The target was a muconolactone Delta-isomerase family protein from Curtobacterium flaccumfaciens, and the binder was a 78-residue minibinder.

Target sequence: MTTLIVGEIVDPTRVPSLMQEETAALTALRRDGIVGASYRSATAPQYIGFSDVADLDALRAALQQLPFVAQGAMTLRFQQVDAIPFPEDAAA

Starting design: SEFAEKLKSKSIEELVELAKKYKDDGEKFLYVMIELKARYKKAEAEGDKKKAKRLKKILDDFKPILESHGPYAVFAVN

Structure prediction before any mutation:
Amino acid sequence: MTTLIVGEIVDPTRVPSLMQEETAALTALRRDGIVGASYRSATAPQYIGFSDVADLDALRAALQQLPFVAQGAMTLRFQQVDAIPFPEDAAA
Amino acid sequence: SEFAEKLKSKSIEELVELAKKYKDDGEKFLYVMIELKARYKKAEAEGDKKKAKRLKKILDDFKPILESHGPYAVFAVN
Repeated sequence: MTTLIVGEIVDPTRVPSLMQEETAALTALRRDGIVGASYRSATAPQYIGFSDVADLDALRAALQQLPFVAQGAMTLRFQQVDAIPFPEDAAA
Repeated sequence: SEFAEKLKSKSIEELVELAKKYKDDGEKFLYVMIELKARYKKAEAEGDKKKAKRLKKILDDFKPILESHGPYAVFAVN
């Protein structure tokens, strides 16, 4: 099971002073396998990421520790997702 | 911050020079990029296509430096 994570910047004026800590924290989450594939939106101030952590409460708690989230610069939403079983993907 | 407030009175030319000056100071550089983006959005809202085009080119030219400051850096100006 995979969880879609969307982090939206809601107060960009907080970002410059938090950027170094946020980068370190996000890097640690990736190193520890808490978040996997990660993207930035091309059209909105959004982080878009995916996690295979099964414990959604643990995932939420880990991401709430991000400086942008803890200091109110970014809000999070989470959506559990499953892969669409397209026939051509099963043929392999 | 007092630095960020002082940027609001700077010309576009002055903001570009400050961005170059502070290219290695991630916090100050980001404040300058936020101000330049605000000027861009204002020019678009006013229908000032020449100023908007100029500001878009400036922001695009600084994008590699912006991205060098971290994976979230572009969010400050989006």

The site on the target combined a helical surface, including V15, P16, M19 and E22, with strand residues I9, R40, Q46 and Y47 and a loop running from S41 to P45. In the starting design, binder helix 3 lay against target P16, while the binder's C-terminal region covered most of the remaining site. All structures and outcomes were computed rather than measured, with the effect of each substitution inferred from the predicted interface.

## Mutant 1: Y31L+I34K

As a variant of the starting design, Y31L+I34K was predicted to be a weaker binder. Binder Y31 and I34, both in helix 3, had rested against target P16, and the mutant could not be placed reliably. Either the lost aromatic ring or the new charge beside a nonpolar proline may have been responsible.

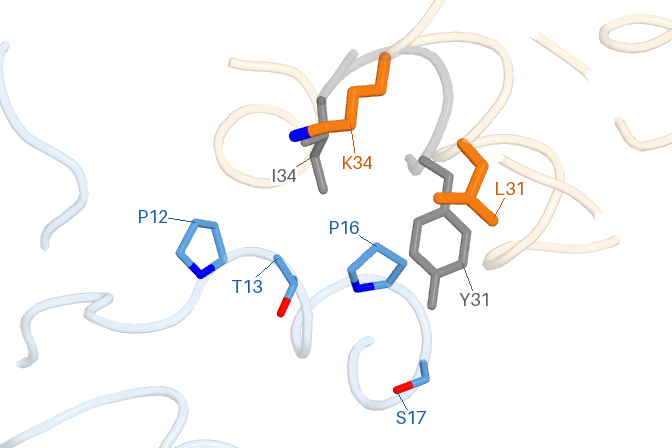
Y31L+I34K with target P12, T13, P16 and S17, showing old side chains in gray, new ones in orange and target residues in blue. Dashes in these pictures mark polar contacts in a single prediction; some don't hold up in repeat predictions, and the text doesn't count them.

## Mutant 2: E27F+F75V

Benchmarked against the starting design, E27F+F75V ranked lower for predicted binding. Binder E27 had touched target P16 and S17, while F75, in binder helix 5, had reached target I9, R40, P45, Q46 and Y47. No dependable model of the complex emerged, and the two effects could not be separated.

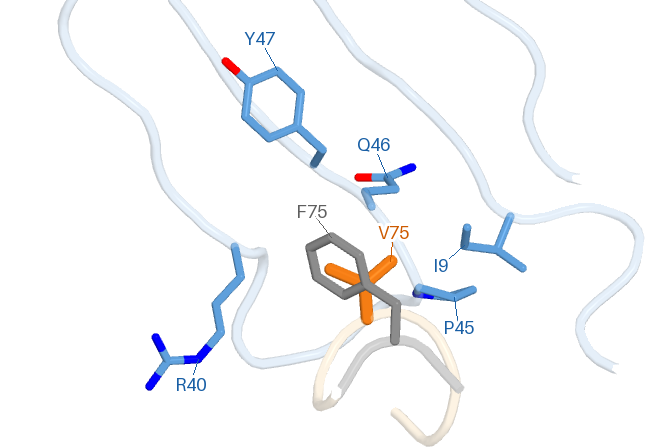
F75V with target I9, R40, P45, Q46 and Y47.

## Mutant 3: E27D+E67F

For E27D+E67F, computed binding was weaker than that of the starting design. Aspartate shortened the side chain facing target P16 and S17, and phenylalanine removed the charge through which binder helix 4 had paired with target R40. Either could have mattered, but the mutant's position on the target was uncertain.

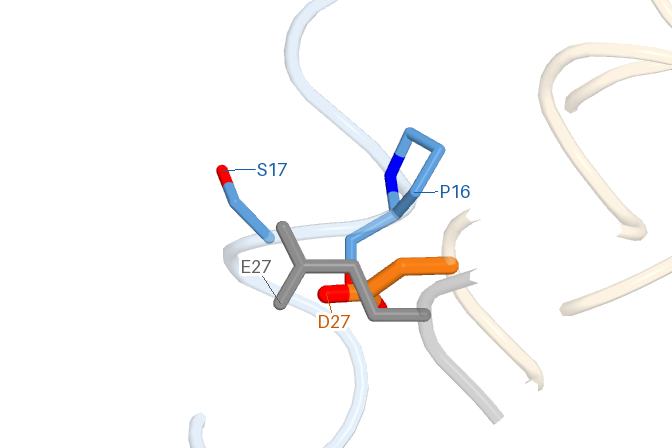
E27D with target P16 and S17.

## Mutant 4: Y31Q+P71T

Compared with the starting design, Y31Q+P71T was predicted to be worse. Binder Y31 had contacted target P16, and P71, in the loop before helix 5, had contacted target T23. Removing the proline may have loosened that loop, although no trustworthy arrangement was obtained and neither substitution could be singled out.

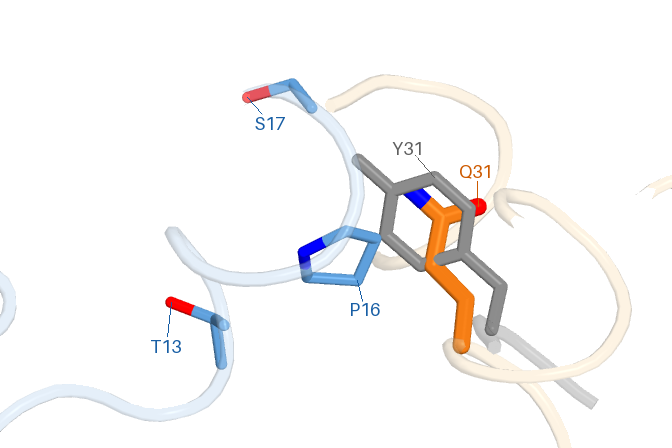
Y31Q with target T13, P16 and S17.

## Mutant 5: G70S

As a variant of the starting design, G70S was predicted to be a stronger binder. The glycine in this binder loop had made no consistent contact, whereas serine met target M19 and may have restrained the backbone. Binder I34, Y72 and A73 gained contacts with target P12, T23 and M19, respectively, while P71 left target T23 and Y72 left target M19 and E22. G70S was carried forward.

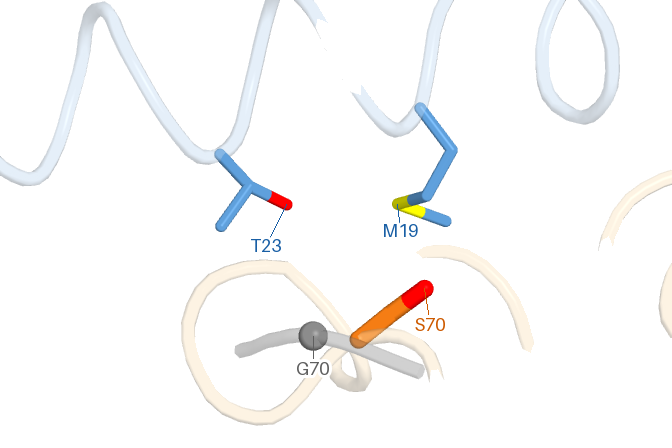
G70S with target M19 and T23.

## Mutant 6: N78K

Benchmarked against the best design so far, N78K ranked lower for predicted binding. The binder's terminal asparagine had hydrogen-bonded to the backbone of target S41. Lysine kept that bond, added another to the backbone of target A42 and touched A44 and P45. However, binder I34, A73 and F75 lost contact with target P12, M19 and F68, respectively, suggesting that the local gain carried a wider cost.

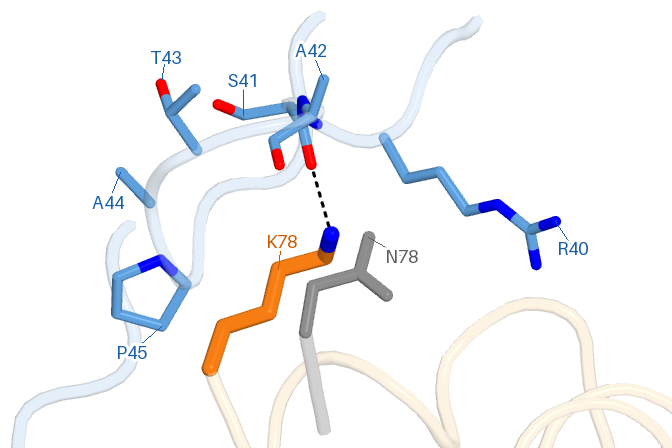
N78K with target R40 and the loop from S41 to P45.

## Mutant 7: Y31F+V74W

For Y31F+V74W, computed binding was about on par with that of the best design so far. Binder F31 still met target P16, and W74, like the valine, lay against target R40, although binder I34 lost target P12. Removing the hydroxyl and enlarging position 74 appeared tolerable together, but neither substitution was retained.

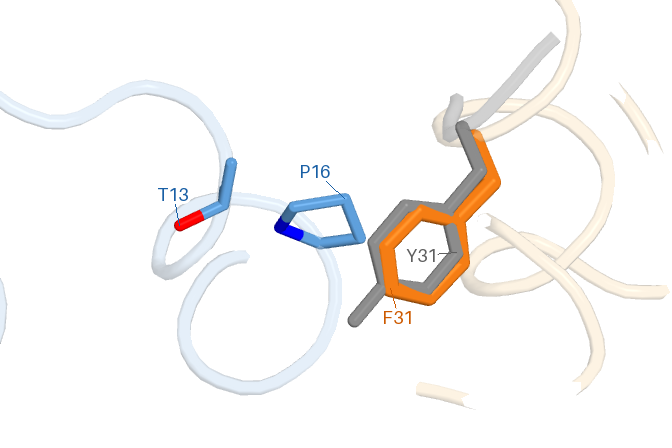
Y31F with target T13 and P16.

## Mutant 8: F75I

Compared with the best design so far, F75I was predicted to be better. Isoleucine kept contacts with target I9, R40 and Q46 but gave up Y47, F68 and M74. Binder Y72 moved off target T23, met Y47 and hydrogen-bonded to E22, while binder L30 lost target M19. The smaller hydrophobic side chain may have left the nearby tyrosine room to settle. F75I was carried forward alongside G70S.

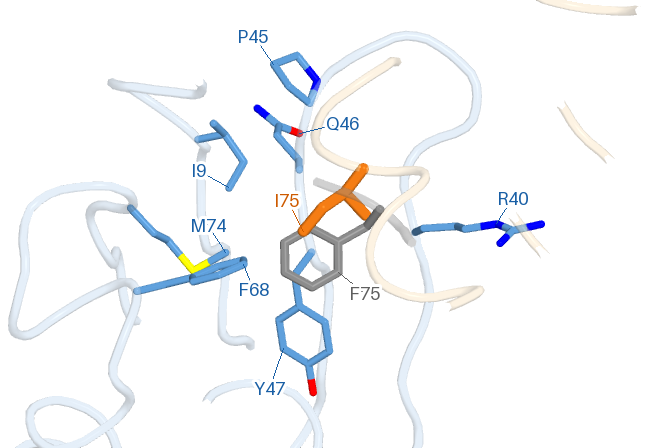
F75I with target I9, R40, P45, Q46, Y47, F68 and M74.

## Mutant 9: E67D

As a variant of the best design so far, E67D was predicted to be a weaker binder. Both acidic side chains formed a salt bridge with target R40, so the contacts did not explain the difference. The longer glutamate may have reached the arginine with less strain.

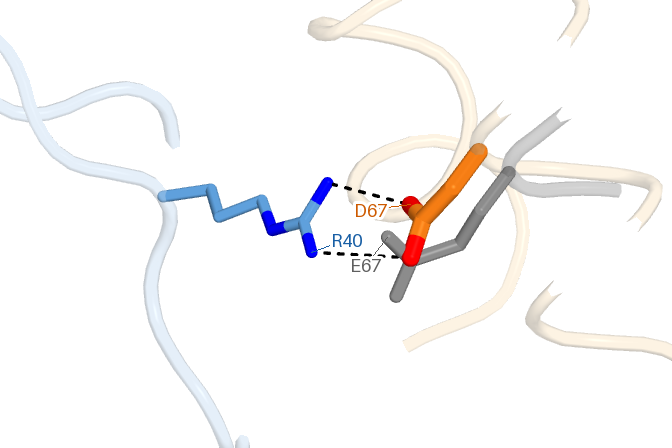
E67D with target R40.

## Mutant 10: A76L

Benchmarked against the best design so far, A76L ranked lower for predicted binding. Leucine, like alanine, contacted target V15 from binder helix 5. Binder L30 and I75 gained target M19 and P45, respectively, and S70 gained a hydrogen bond to target T23. These additions did not account for the decline, which may have reflected crowding around the larger side chain.

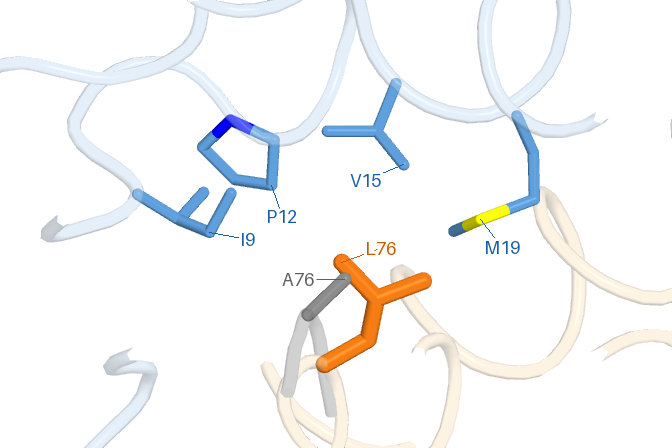
A76L with target I9, P12, V15 and M19.

## Mutant 11: L30V

For L30V, computed binding was far weaker than that of the best design so far. Valine retained target P16 and added M19, and binder I75 gained target Y47, so lost contacts were no explanation. Valine branches close to the backbone and favors helices less than leucine, which may have disturbed binder helix 3.

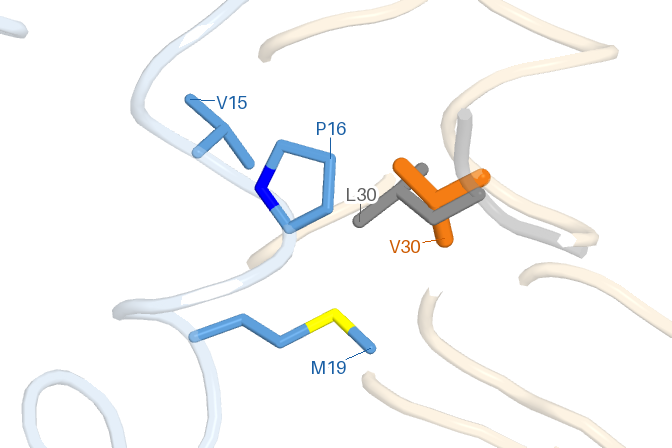
L30V with target V15, P16 and M19.

## Mutant 12: Y31H

Compared with the best design so far, Y31H was predicted to be roughly equivalent. Histidine preserved the contact with target P16, plausibly because it too offered the proline a flat ring. Binder L30 gained target M19, while binder A76 lost target V15. The substitution was not kept.

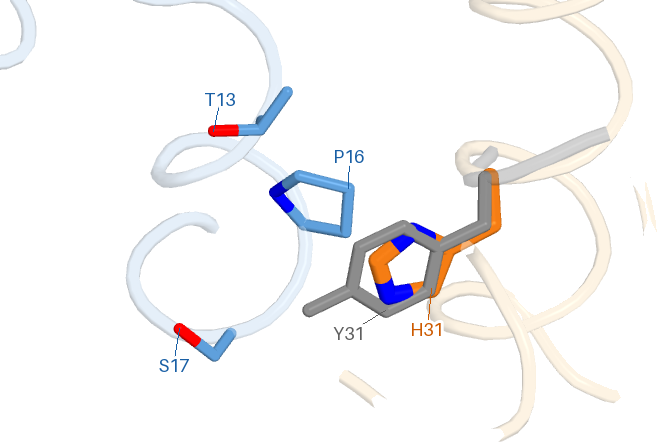
Y31H with target T13, P16 and S17.

## Mutant 13: E27R

As a variant of the best design so far, E27R was predicted to be a far weaker binder. Glutamate had lain against target P16, and with arginine the complex could not be modelled reliably. The reversed charge or greater length may have been unfavorable, although glutamate had formed no salt bridge with the target.

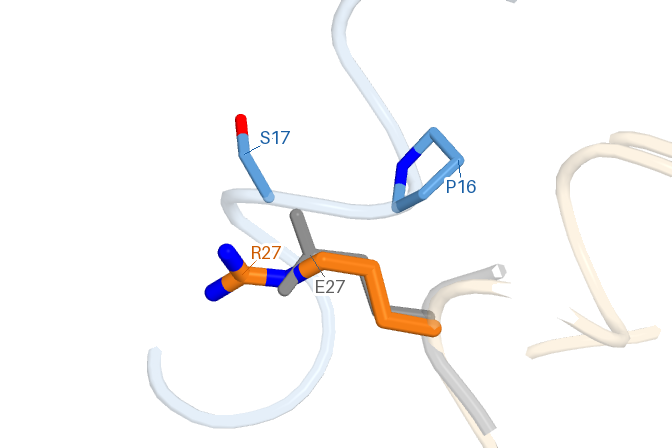
E27R with target P16 and S17.

## Mutant 14: P71E

Benchmarked against the best design so far, P71E ranked far lower for predicted binding. The backbone of binder P71 had hydrogen-bonded to target R40, whereas the mutant had no well-defined placement. Proline restricts backbone rotation and may have held the loop in a shape suited to that bond.

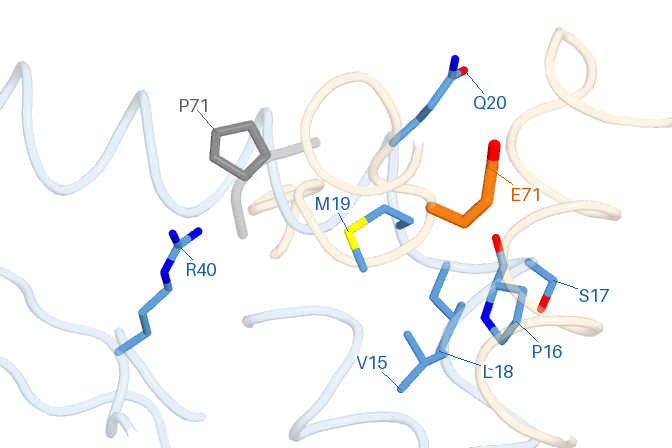
P71E laid onto the earlier design's pose, with target V15 to Q20 and R40.

## Mutant 15: Y31D

For Y31D, computed binding was weaker than that of the best design so far. Aspartate still touched target P16, but a short, charged side chain probably covered the proline less well than a ring. This reading agreed with the tolerance of histidine and, in a double mutant, phenylalanine.

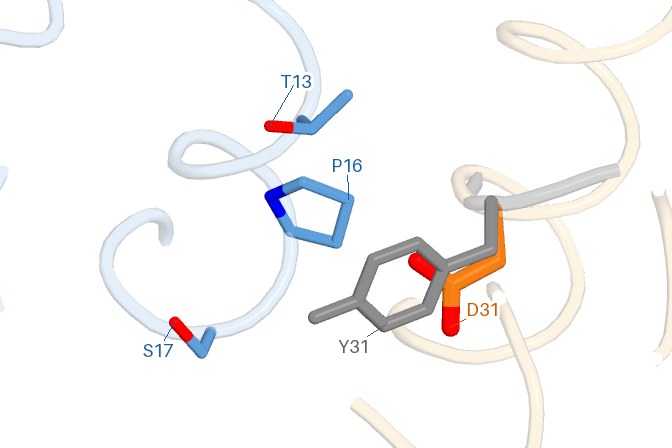
Y31D with target T13, P16 and S17.

## Mutant 16: Y72W

Compared with the best design so far, Y72W was predicted to be worse. From binder helix 5, tyrosine had hydrogen-bonded to target E22 and nestled against L26, Y47 and F68. Tryptophan kept only L26 of these and turned toward target M19 and T23. Binder I75 gained target P45 and Y47, apparently too little to offset the loss of the hydroxyl and the ring's fit.

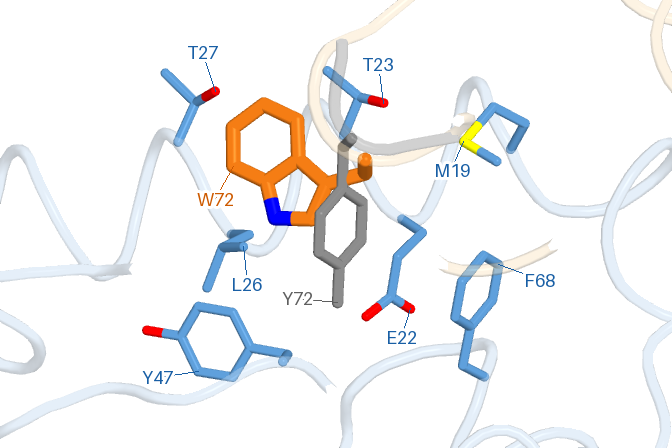
Y72W with target M19, E22, T23, L26, Y47 and F68.

## Mutant 17: S70L

As a variant of the best design so far, S70L was predicted to be a far weaker binder. Serine and leucine both contacted target M19 from the binder loop, leaving the large decline unexplained. Greater hydrophobicity beside the methionine was evidently not sufficient.

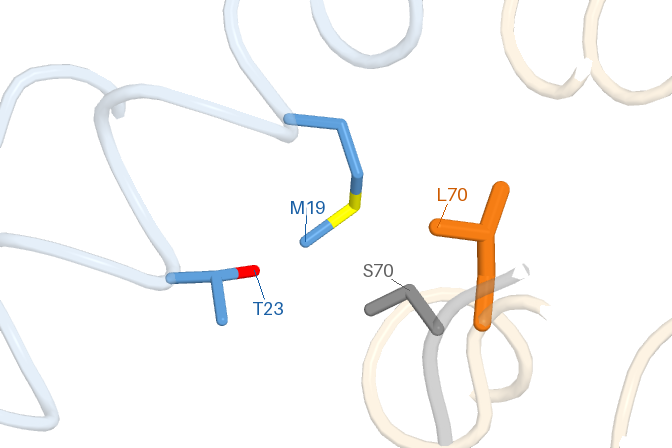
S70L with target M19 and T23.

## Mutant 18: K63R+S70Y

Benchmarked against the best design so far, K63R+S70Y ranked higher for predicted binding. In binder helix 4, K63 had made no consistent contact, and arginine only grazed target A42. Binder Y70 kept the contact with target M19, while I75 gained target P45 and Y47 and N78 gained target T43. Aromatic rings often pair well with methionine, but neither substitution was tested alone. Both were carried forward.

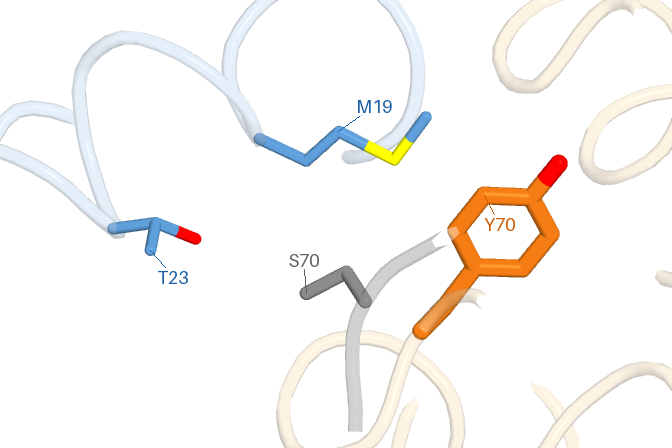
S70Y with target M19 and T23.

## The resulting design and the preferences of the site

The best design overall differed from the start by K63R+G70Y+F75I. It ranked far above the starting design for predicted binding, and its interface was modelled with confidence.

Final design: SEFAEKLKSKSIEELVELAKKYKDDGEKFLYVMIELKARYKKAEAEGDKKKAKRLKKILDDFRPILESHYPYAVIAVN

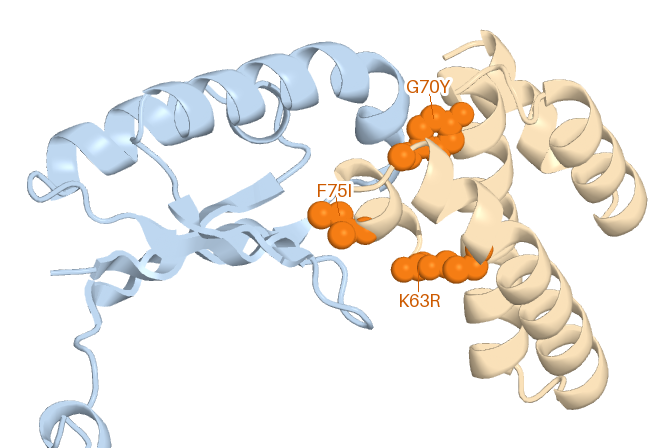
The whole final complex, with the target in pale blue, the binder in pale orange and side chains that differ from the start as orange spheres.

The predictions favored a binder that surrounded target P16 with helix 3, using glutamate at 27, leucine at 30 and a ring at 31, with I34 alongside. Around target R40, they favored glutamate at binder position 67 for the salt bridge and proline at 71 for the backbone hydrogen bond. In binder helix 5, they favored tyrosine at 72 to reach target E22 and its hydrophobic neighbors, isoleucine at 75 against the target's strands, and a small alanine at 76 against target V15. Asparagine at 78 suited the target's loop backbone. At binder position 70, beside target M19, serine was preferred to glycine, and tyrosine did better still when accompanied by R63.

The predictions weighed most heavily against E27R, L30V, S70L and P71E, and also against Y31D, E67D, Y72W, A76L and N78K. Several of these preserved or added contacts, suggesting that side-chain shape, reach and backbone preference mattered more at this site than simply touching more of the target.